The target is 2-amino-4-hydroxy-6-hydroxymethyldihydropteridine pyrophosphokinase from an unclassified Parabacteroides.

Target sequence: MLNSAFISIGTNVDRERHCREAADRLATLFEELYFSDPIETEAVGKVKEAAPYINQVAAGFTGLDRETLQERLKAIERELGRQPEDKGSGRVPIDLDLLIWNEEVLRPNDMRQDYVRLCLPSLQAKISCTNLSARCLFE

Starting binder: NKKKKEDMKLLSELFQEVVKDKQNKIFKEIDKLEEKLKKKEKKKDEEEEEEIEEIEEEIEEAYKMLHQLWILQMMFHILMAILAQ

Computed backbone of the complex, before any changes:
Amino acid sequence: MLNSAFISIGTNVDRERHCREAADRLATLFEELYFSDPIETEAVGKVKEAAPYINQVAAGFTGLDRETLQERLKAIERELGRQPEDKGSGRVPIDLDLLIWNEEVLRPNDMRQDYVRLCLPSLQAKISCTNLSARCLFE
Amino acid sequence: NKKKKEDMKLLSELFQEVVKDKQNKIFKEIDKLEEKLKKKEKKKDEEEEEEIEEIEEEIEEAYKMLHQLWILQMMFHILMAILAQ
Repeated sequence: MLNSAFISIGTNVDRERHCREAADRLATLFEELYFSDPIETEAVGKVKEAAPYINQVAAGFTGLDRETLQERLKAIERELGRQPEDKGSGRVPIDLDLLIWNEEVLRPNDMRQDYVRLCLPSLQAKISCTNLSARCLFE
Repeated sequence: NKKKKEDMKLLSELFQEVVKDKQNKIFKEIDKLEEKLKKKEKKKDEEEEEEIEEIEEEIEEAYKMLHQLWILQMMFHILMAILAQ
């Protein structure tokens, strides 16, 4: 049974490496997974002097159920250096959030963040580029 | 055969055009709804709160439609790859 997911990605520590390592690990959880281009954003949480973020979104299909996927997302966060003491410090090695699962918006306030909307055109282009590749299969 | 490949190529081009058009219309709808929402949040009274909730629901539905279109695109690609074998 395939399930569809829309995931947000954020980091403000060693940002390019953490995005790359998170993407590699996320790809192992999905049958297909597409990533937007990353964008840089300013921190908007309680710690306003936190370092700037890189944000990204991804969409794809997984054979995992929701609970298992969320456990794996938390495991990736820990593997990439997330620590309990990071809360309140503004340090975010990596955040991975499940925003949409199948037909359900799980985090509507997060879904409405500016970075999500800014990432959508590049995500759409990445998914559409795969369709162009399918066209080439018939040439 | 050659005719099959030409038909599948045309189908892929038509599918892409239709989906892209719909996705772009949804992007514009989201942008309009977000702008409308920001204006109404400045005038907070009881009637505006109900309208704000309705607009938030419309935005949520628009994102669900985008997600469904991405699913459709991905499934279409898988099907085309299978048929190309």

All structures and binding outcomes here are computational predictions, and none has been measured.

When Glu13→Gln/Met75→Ile is introduced into the starting binder, our first reference, predicted binding is essentially unchanged. Position 13, on the binder's first helix, loses its contact with target Arg135, while Ile75, on the second, lies against target Phe61 as methionine did. The Arg135 contact looks dispensable.

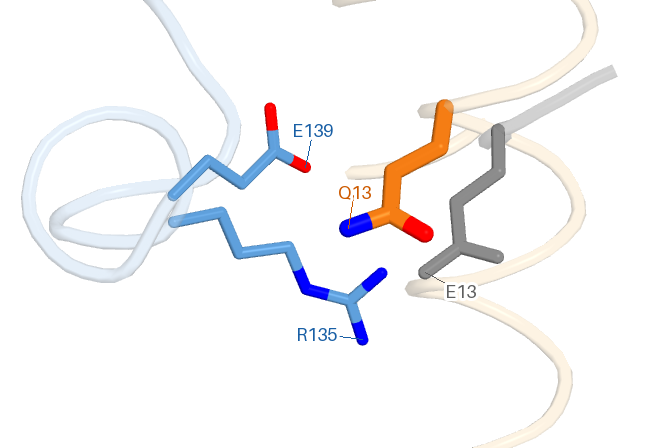
Glu13→Gln near target Arg135 and Glu139, with the old side chain in gray, the new one in orange and target residues in blue. The close-ups each come from a single predicted structure, whose polar contacts are dashed; only those that persist from model to model count as bonds in the text.

With Ile30→Tyr/Gln73→Met, modelled binding appears greatly diminished. Tyr30, on the first helix, leans on target Arg117, which isoleucine only grazed. Met73, on the second, still meets target Ile127 but cannot replace glutamine's hydrogen bond to Ser128. Either the added bulk or the lost polarity could be responsible.

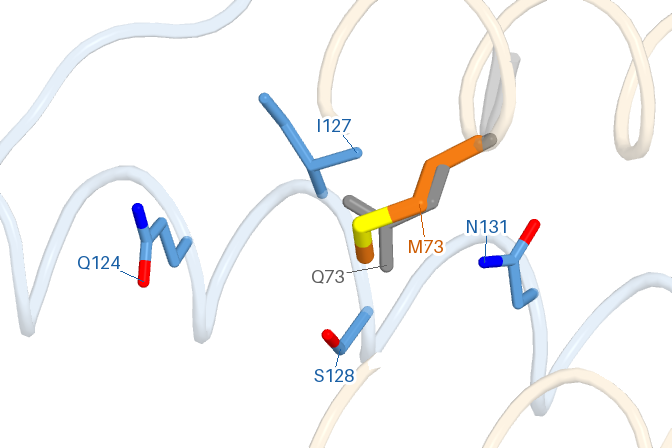
Gln73→Met beside target Gln124, Ile127, Ser128 and Asn131.

Next comes Gln23→Met/Gln73→His, and predicted affinity falls sharply. In the reference, these glutamines hydrogen-bond to target Gln124 and Ser128, respectively. The mutant cannot be placed reliably on the target, so its new contacts are unknown.

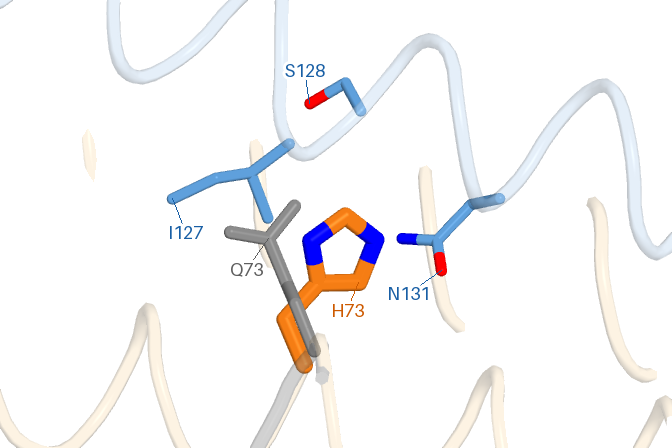
Gln73→His laid onto the reference pose, near target Ile127, Ser128 and Asn131.

For Asp31→Glu/Leu83→Tyr, the prediction is much weaker binding than the reference. Glu31 keeps aspartate's charge but loses its salt bridge to target Arg117, which pairs with binder Glu34 instead. Near the binder's C-terminus, Tyr83 gives up leucine's contact with target Phe138. Both larger side chains seem to fit less well.

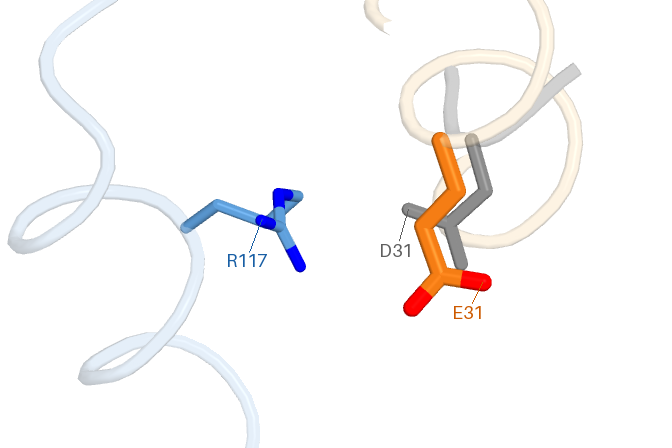
Asp31→Glu next to target Arg117.

Introducing Glu13→Ile/Gln68→Glu weakens predicted binding. Ile13 loses touch with target Arg135, although that loss was tolerated earlier. Gln68, on the second helix, sat at the edge of target Glu103, and Glu68 makes no lasting contact. Repulsion between the two acids may contribute.

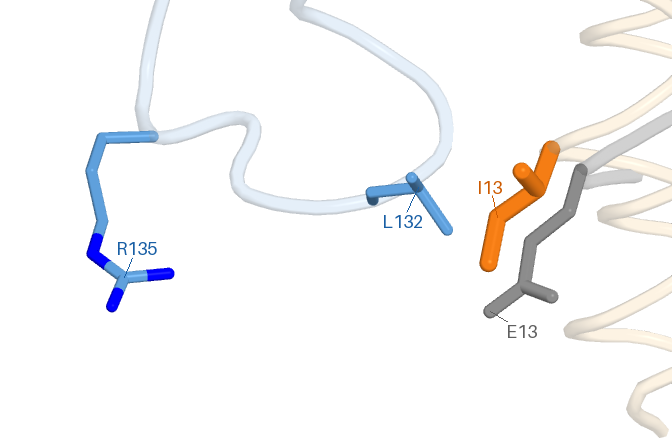
Glu13→Ile near target Leu132 and Arg135.

In the presence of Gln68→Lys/His77→Met, computed binding appears unaffected. Lys68 reaches the oppositely charged target Glu103, and Met77 adds target Ala134 to histidine's contact with Thr130. Losses elsewhere, including binder His67's hydrogen bond to the target's Asn102 backbone, may offset these gains.

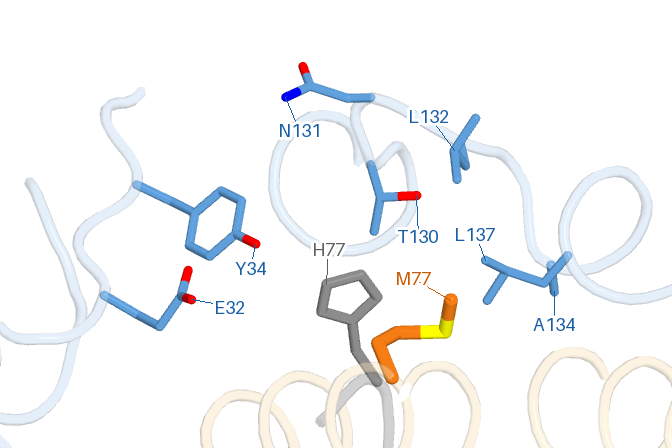
His77→Met among target residues including Thr130, Ala134 and Leu137.

The next mutant is His67→Phe/Gln73→Ala, and its predicted affinity is far lower. His67, midway along the second helix, sits against target Ser4, Ala5, Phe6 and Ile100, hydrogen-bonding to Ser4 and the Asn102 backbone. Phenylalanine covers that patch but can form neither bond. Ala73 is too short to do more than brush target Ile127, so either mutation could be costly.

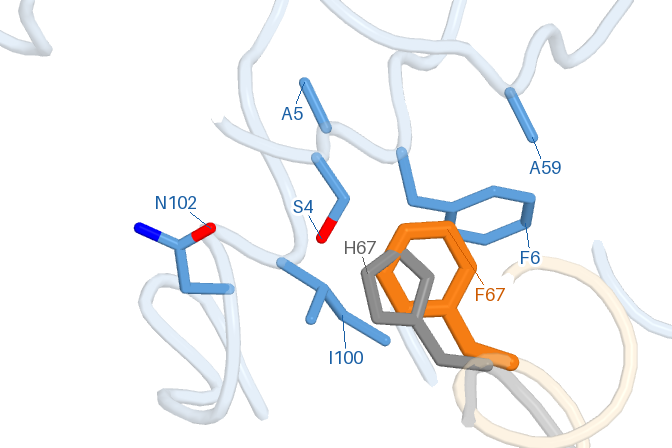
His67→Phe against target Ser4, Ala5, Phe6, Ala59, Ile100 and Asn102.

For Gln16→Leu/Lys20→Asp, predicted binding is level with the reference. On the first helix, Leu16 trades glutamine's hydrogen bond to the target's Ser128 backbone for packing against Leu132 and Arg135. Position 20 only skims target Gln124 with either charge, so this area seems permissive.

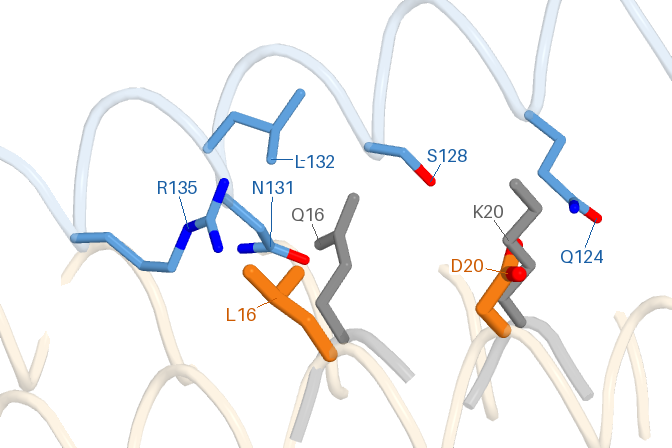
Gln16→Leu/Lys20→Asp near target Gln124, Ser128, Leu132 and Arg135.

When Leu37→Glu/His67→Asn is introduced, predicted binding weakens drastically, and no dependable pose emerges. Leu37, on the first helix, had little contact with target Arg112, which makes the well-connected His67 the likelier loss. Asparagine is polar but lacks the ring that lay against target Phe6 and Ile100.

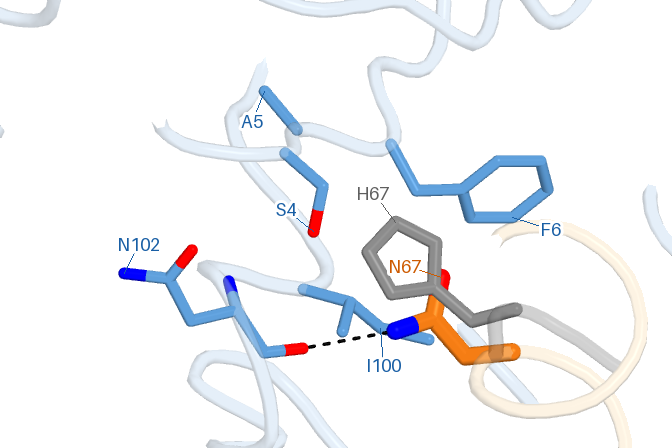
His67→Asn with target Ser4, Ala5, Phe6, Ile100 and Asn102.

With Gln68→Leu/Leu83→Asn, modelled binding appears much reduced. Leu68 finds no stable partner, and Asn83 still meets target Phe138, though an amide probably suits that ring less well than leucine. Binder Met74 also loses target Ala59 and Ile127, but the contacts don't fully explain so large a drop.

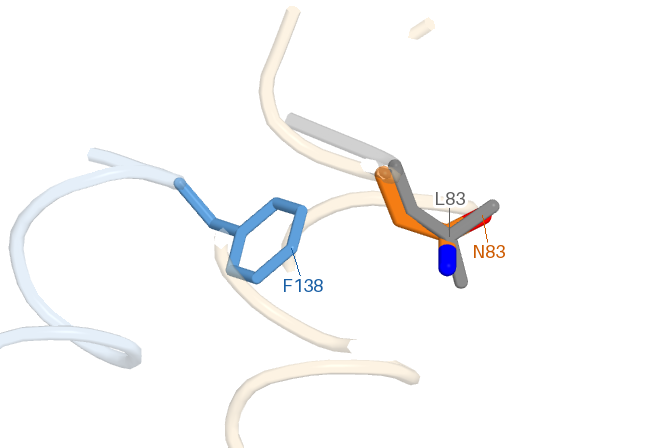
Leu83→Asn beside target Phe138.

Next is Gln16→Glu/His77→Asn, and predicted affinity improves. Where histidine rested on target Thr130, Asn77 hydrogen-bonds to the backbone of Ile127. Glu16 gives up glutamine's backbone bond and only brushes target Ser128 and Ser133, while binder Glu56 gains a salt bridge to target Arg112. Binder Gln73 loses its bond to Ser128, so that bond is apparently not essential. Neither mutation can be credited alone, and both are carried into the new reference.

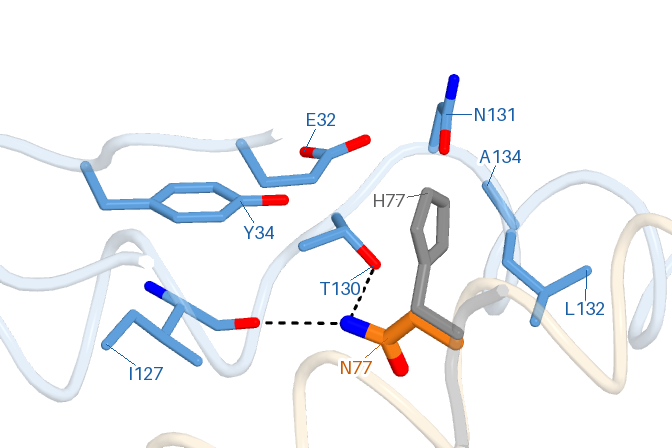
His77→Asn among target residues including Ile127, Thr130 and Asn131.

For Ile78→Ala/Ile82→Lys, the prediction is about the same binding as this reference. Shortening residue 78, late in the second helix, removes its contact with target Phe61 and most of that with Glu32. Position 82 has no regular partner either way. Both appear peripheral.

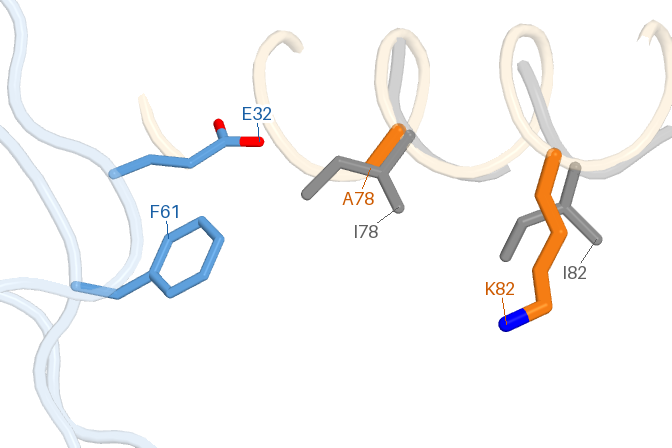
Ile78→Ala/Ile82→Lys near target Glu32 and Phe61.

Introducing Glu13→Phe/His67→Ile weakens predicted binding. Phe13 rests on target Arg135, which Glu13 no longer holds in the reference. Ile67, however, keeps only target Phe6 among histidine's partners and cannot hydrogen-bond to Ser4. The binder shifts, and its Phe27 leaves target Arg117 and Leu120, suggesting that His67 helps set the pose.

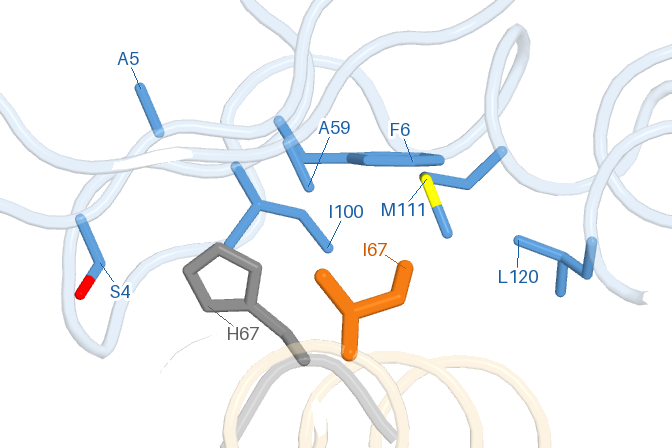
His67→Ile among target residues including Ser4, Phe6 and Ile100.

In the presence of Tyr63→Leu/Phe76→Met, both on the second helix, computed binding appears severely diminished. Leu63 touches target Met111 and Leu120 as tyrosine did, and neither residue at 76 holds the target. Nearby, the salt bridges from binder Asp31 to target Arg117 and from Glu34 to Arg112 break, and Glu34 turns to Arg117. The tyrosine ring may support that arrangement.

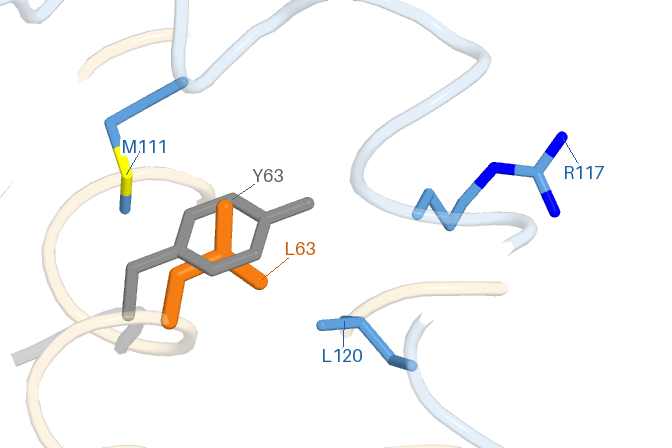
Tyr63→Leu near target Met111, Arg117 and Leu120.

Then comes Gln23→Arg/His67→Gly, and predicted affinity plunges, with no trustworthy pose. The mutations replace the binder's hydrogen-bond partners for target Gln124 and Ser4. Glycine also leaves no side chain to cover target Phe6 and tends to destabilize helices.

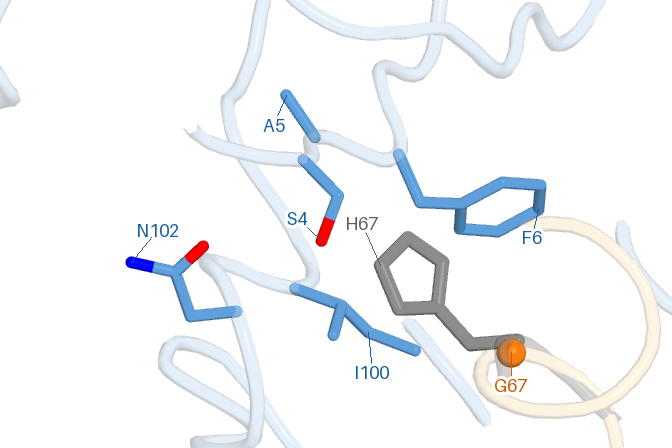
His67→Gly laid onto the reference pose, with target Ser4, Ala5, Phe6, Ile100 and Asn102.

For Ile71→Met/Met74→Ile, the prediction is stronger binding than the reference. These second-helix residues face the target's strands. Ile71 touched only target Ser4, whereas the longer, flexible Met71 also reaches Ala59, Gly60 and Phe61. Ile74 cedes Ala59 and Gly60, keeps Tyr34, Phe61 and Ile127, and adds Glu32. The swap probably lets the pair fill this surface more snugly, and both mutations are kept.

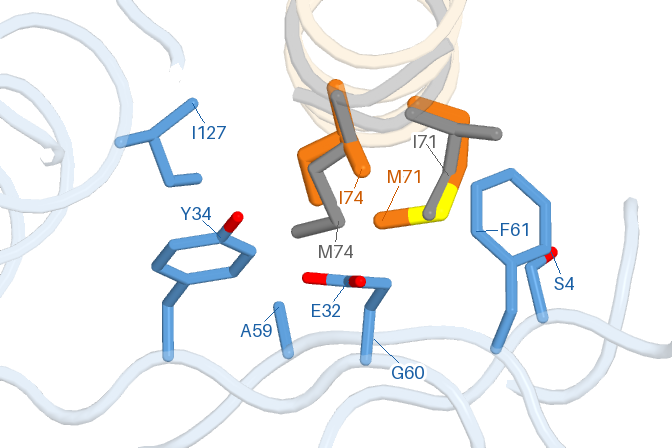
Ile71→Met/Met74→Ile against target Ser4, Glu32, Tyr34, Ala59, Gly60, Phe61 and Ile127.

The best design overall carries Gln16→Glu/Ile71→Met/Met74→Ile/His77→Asn and is predicted to bind better than the start, with a confidently modelled interface.

Final binder: NKKKKEDMKLLSELFEEVVKDKQNKIFKEIDKLEEKLKKKEKKKDEEEEEEIEEIEEEIEEAYKMLHQLWMLQIMFNILMAILAQ

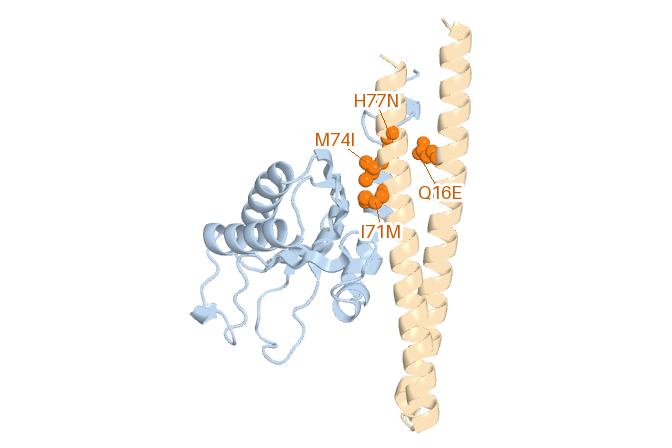
The final complex, with the target in pale blue, the binder in pale orange and the changed side chains as orange spheres.

For this target, the predictions favor a hydrophobic second-helix face with well-placed polar groups, though paired mutations make each position's role an inference. Histidine at binder position 67 both packs and hydrogen-bonds at target Ser4, and every mutant replacing it fares worse. Trp70, never mutated, covers target Phe6, Leu120, Leu123 and Ile127. Beside it, the predictions favor flexible Met71 with branched Ile74 over target Phe61, and a small amide at 77 for the Ile127 backbone.

Around this core, they favor keeping binder Gln23 on target Gln124, Gln73 on Ile127, and the aromatic Phe27 and Tyr63 on Leu120 and Met111, respectively. Acids suit the target's arginines: in the final model, binder Asp31 pairs with Arg117, Glu34 and Glu56 with Arg112, and Glu16 with Arg135. The predictions argue against replacing His67, Gln23 or Gln73 and, more tentatively, against lengthening Asp31, shrinking Tyr63, putting an acid at 68 or giving up Leu83. Binder positions 20, 78 and 82 look more forgiving.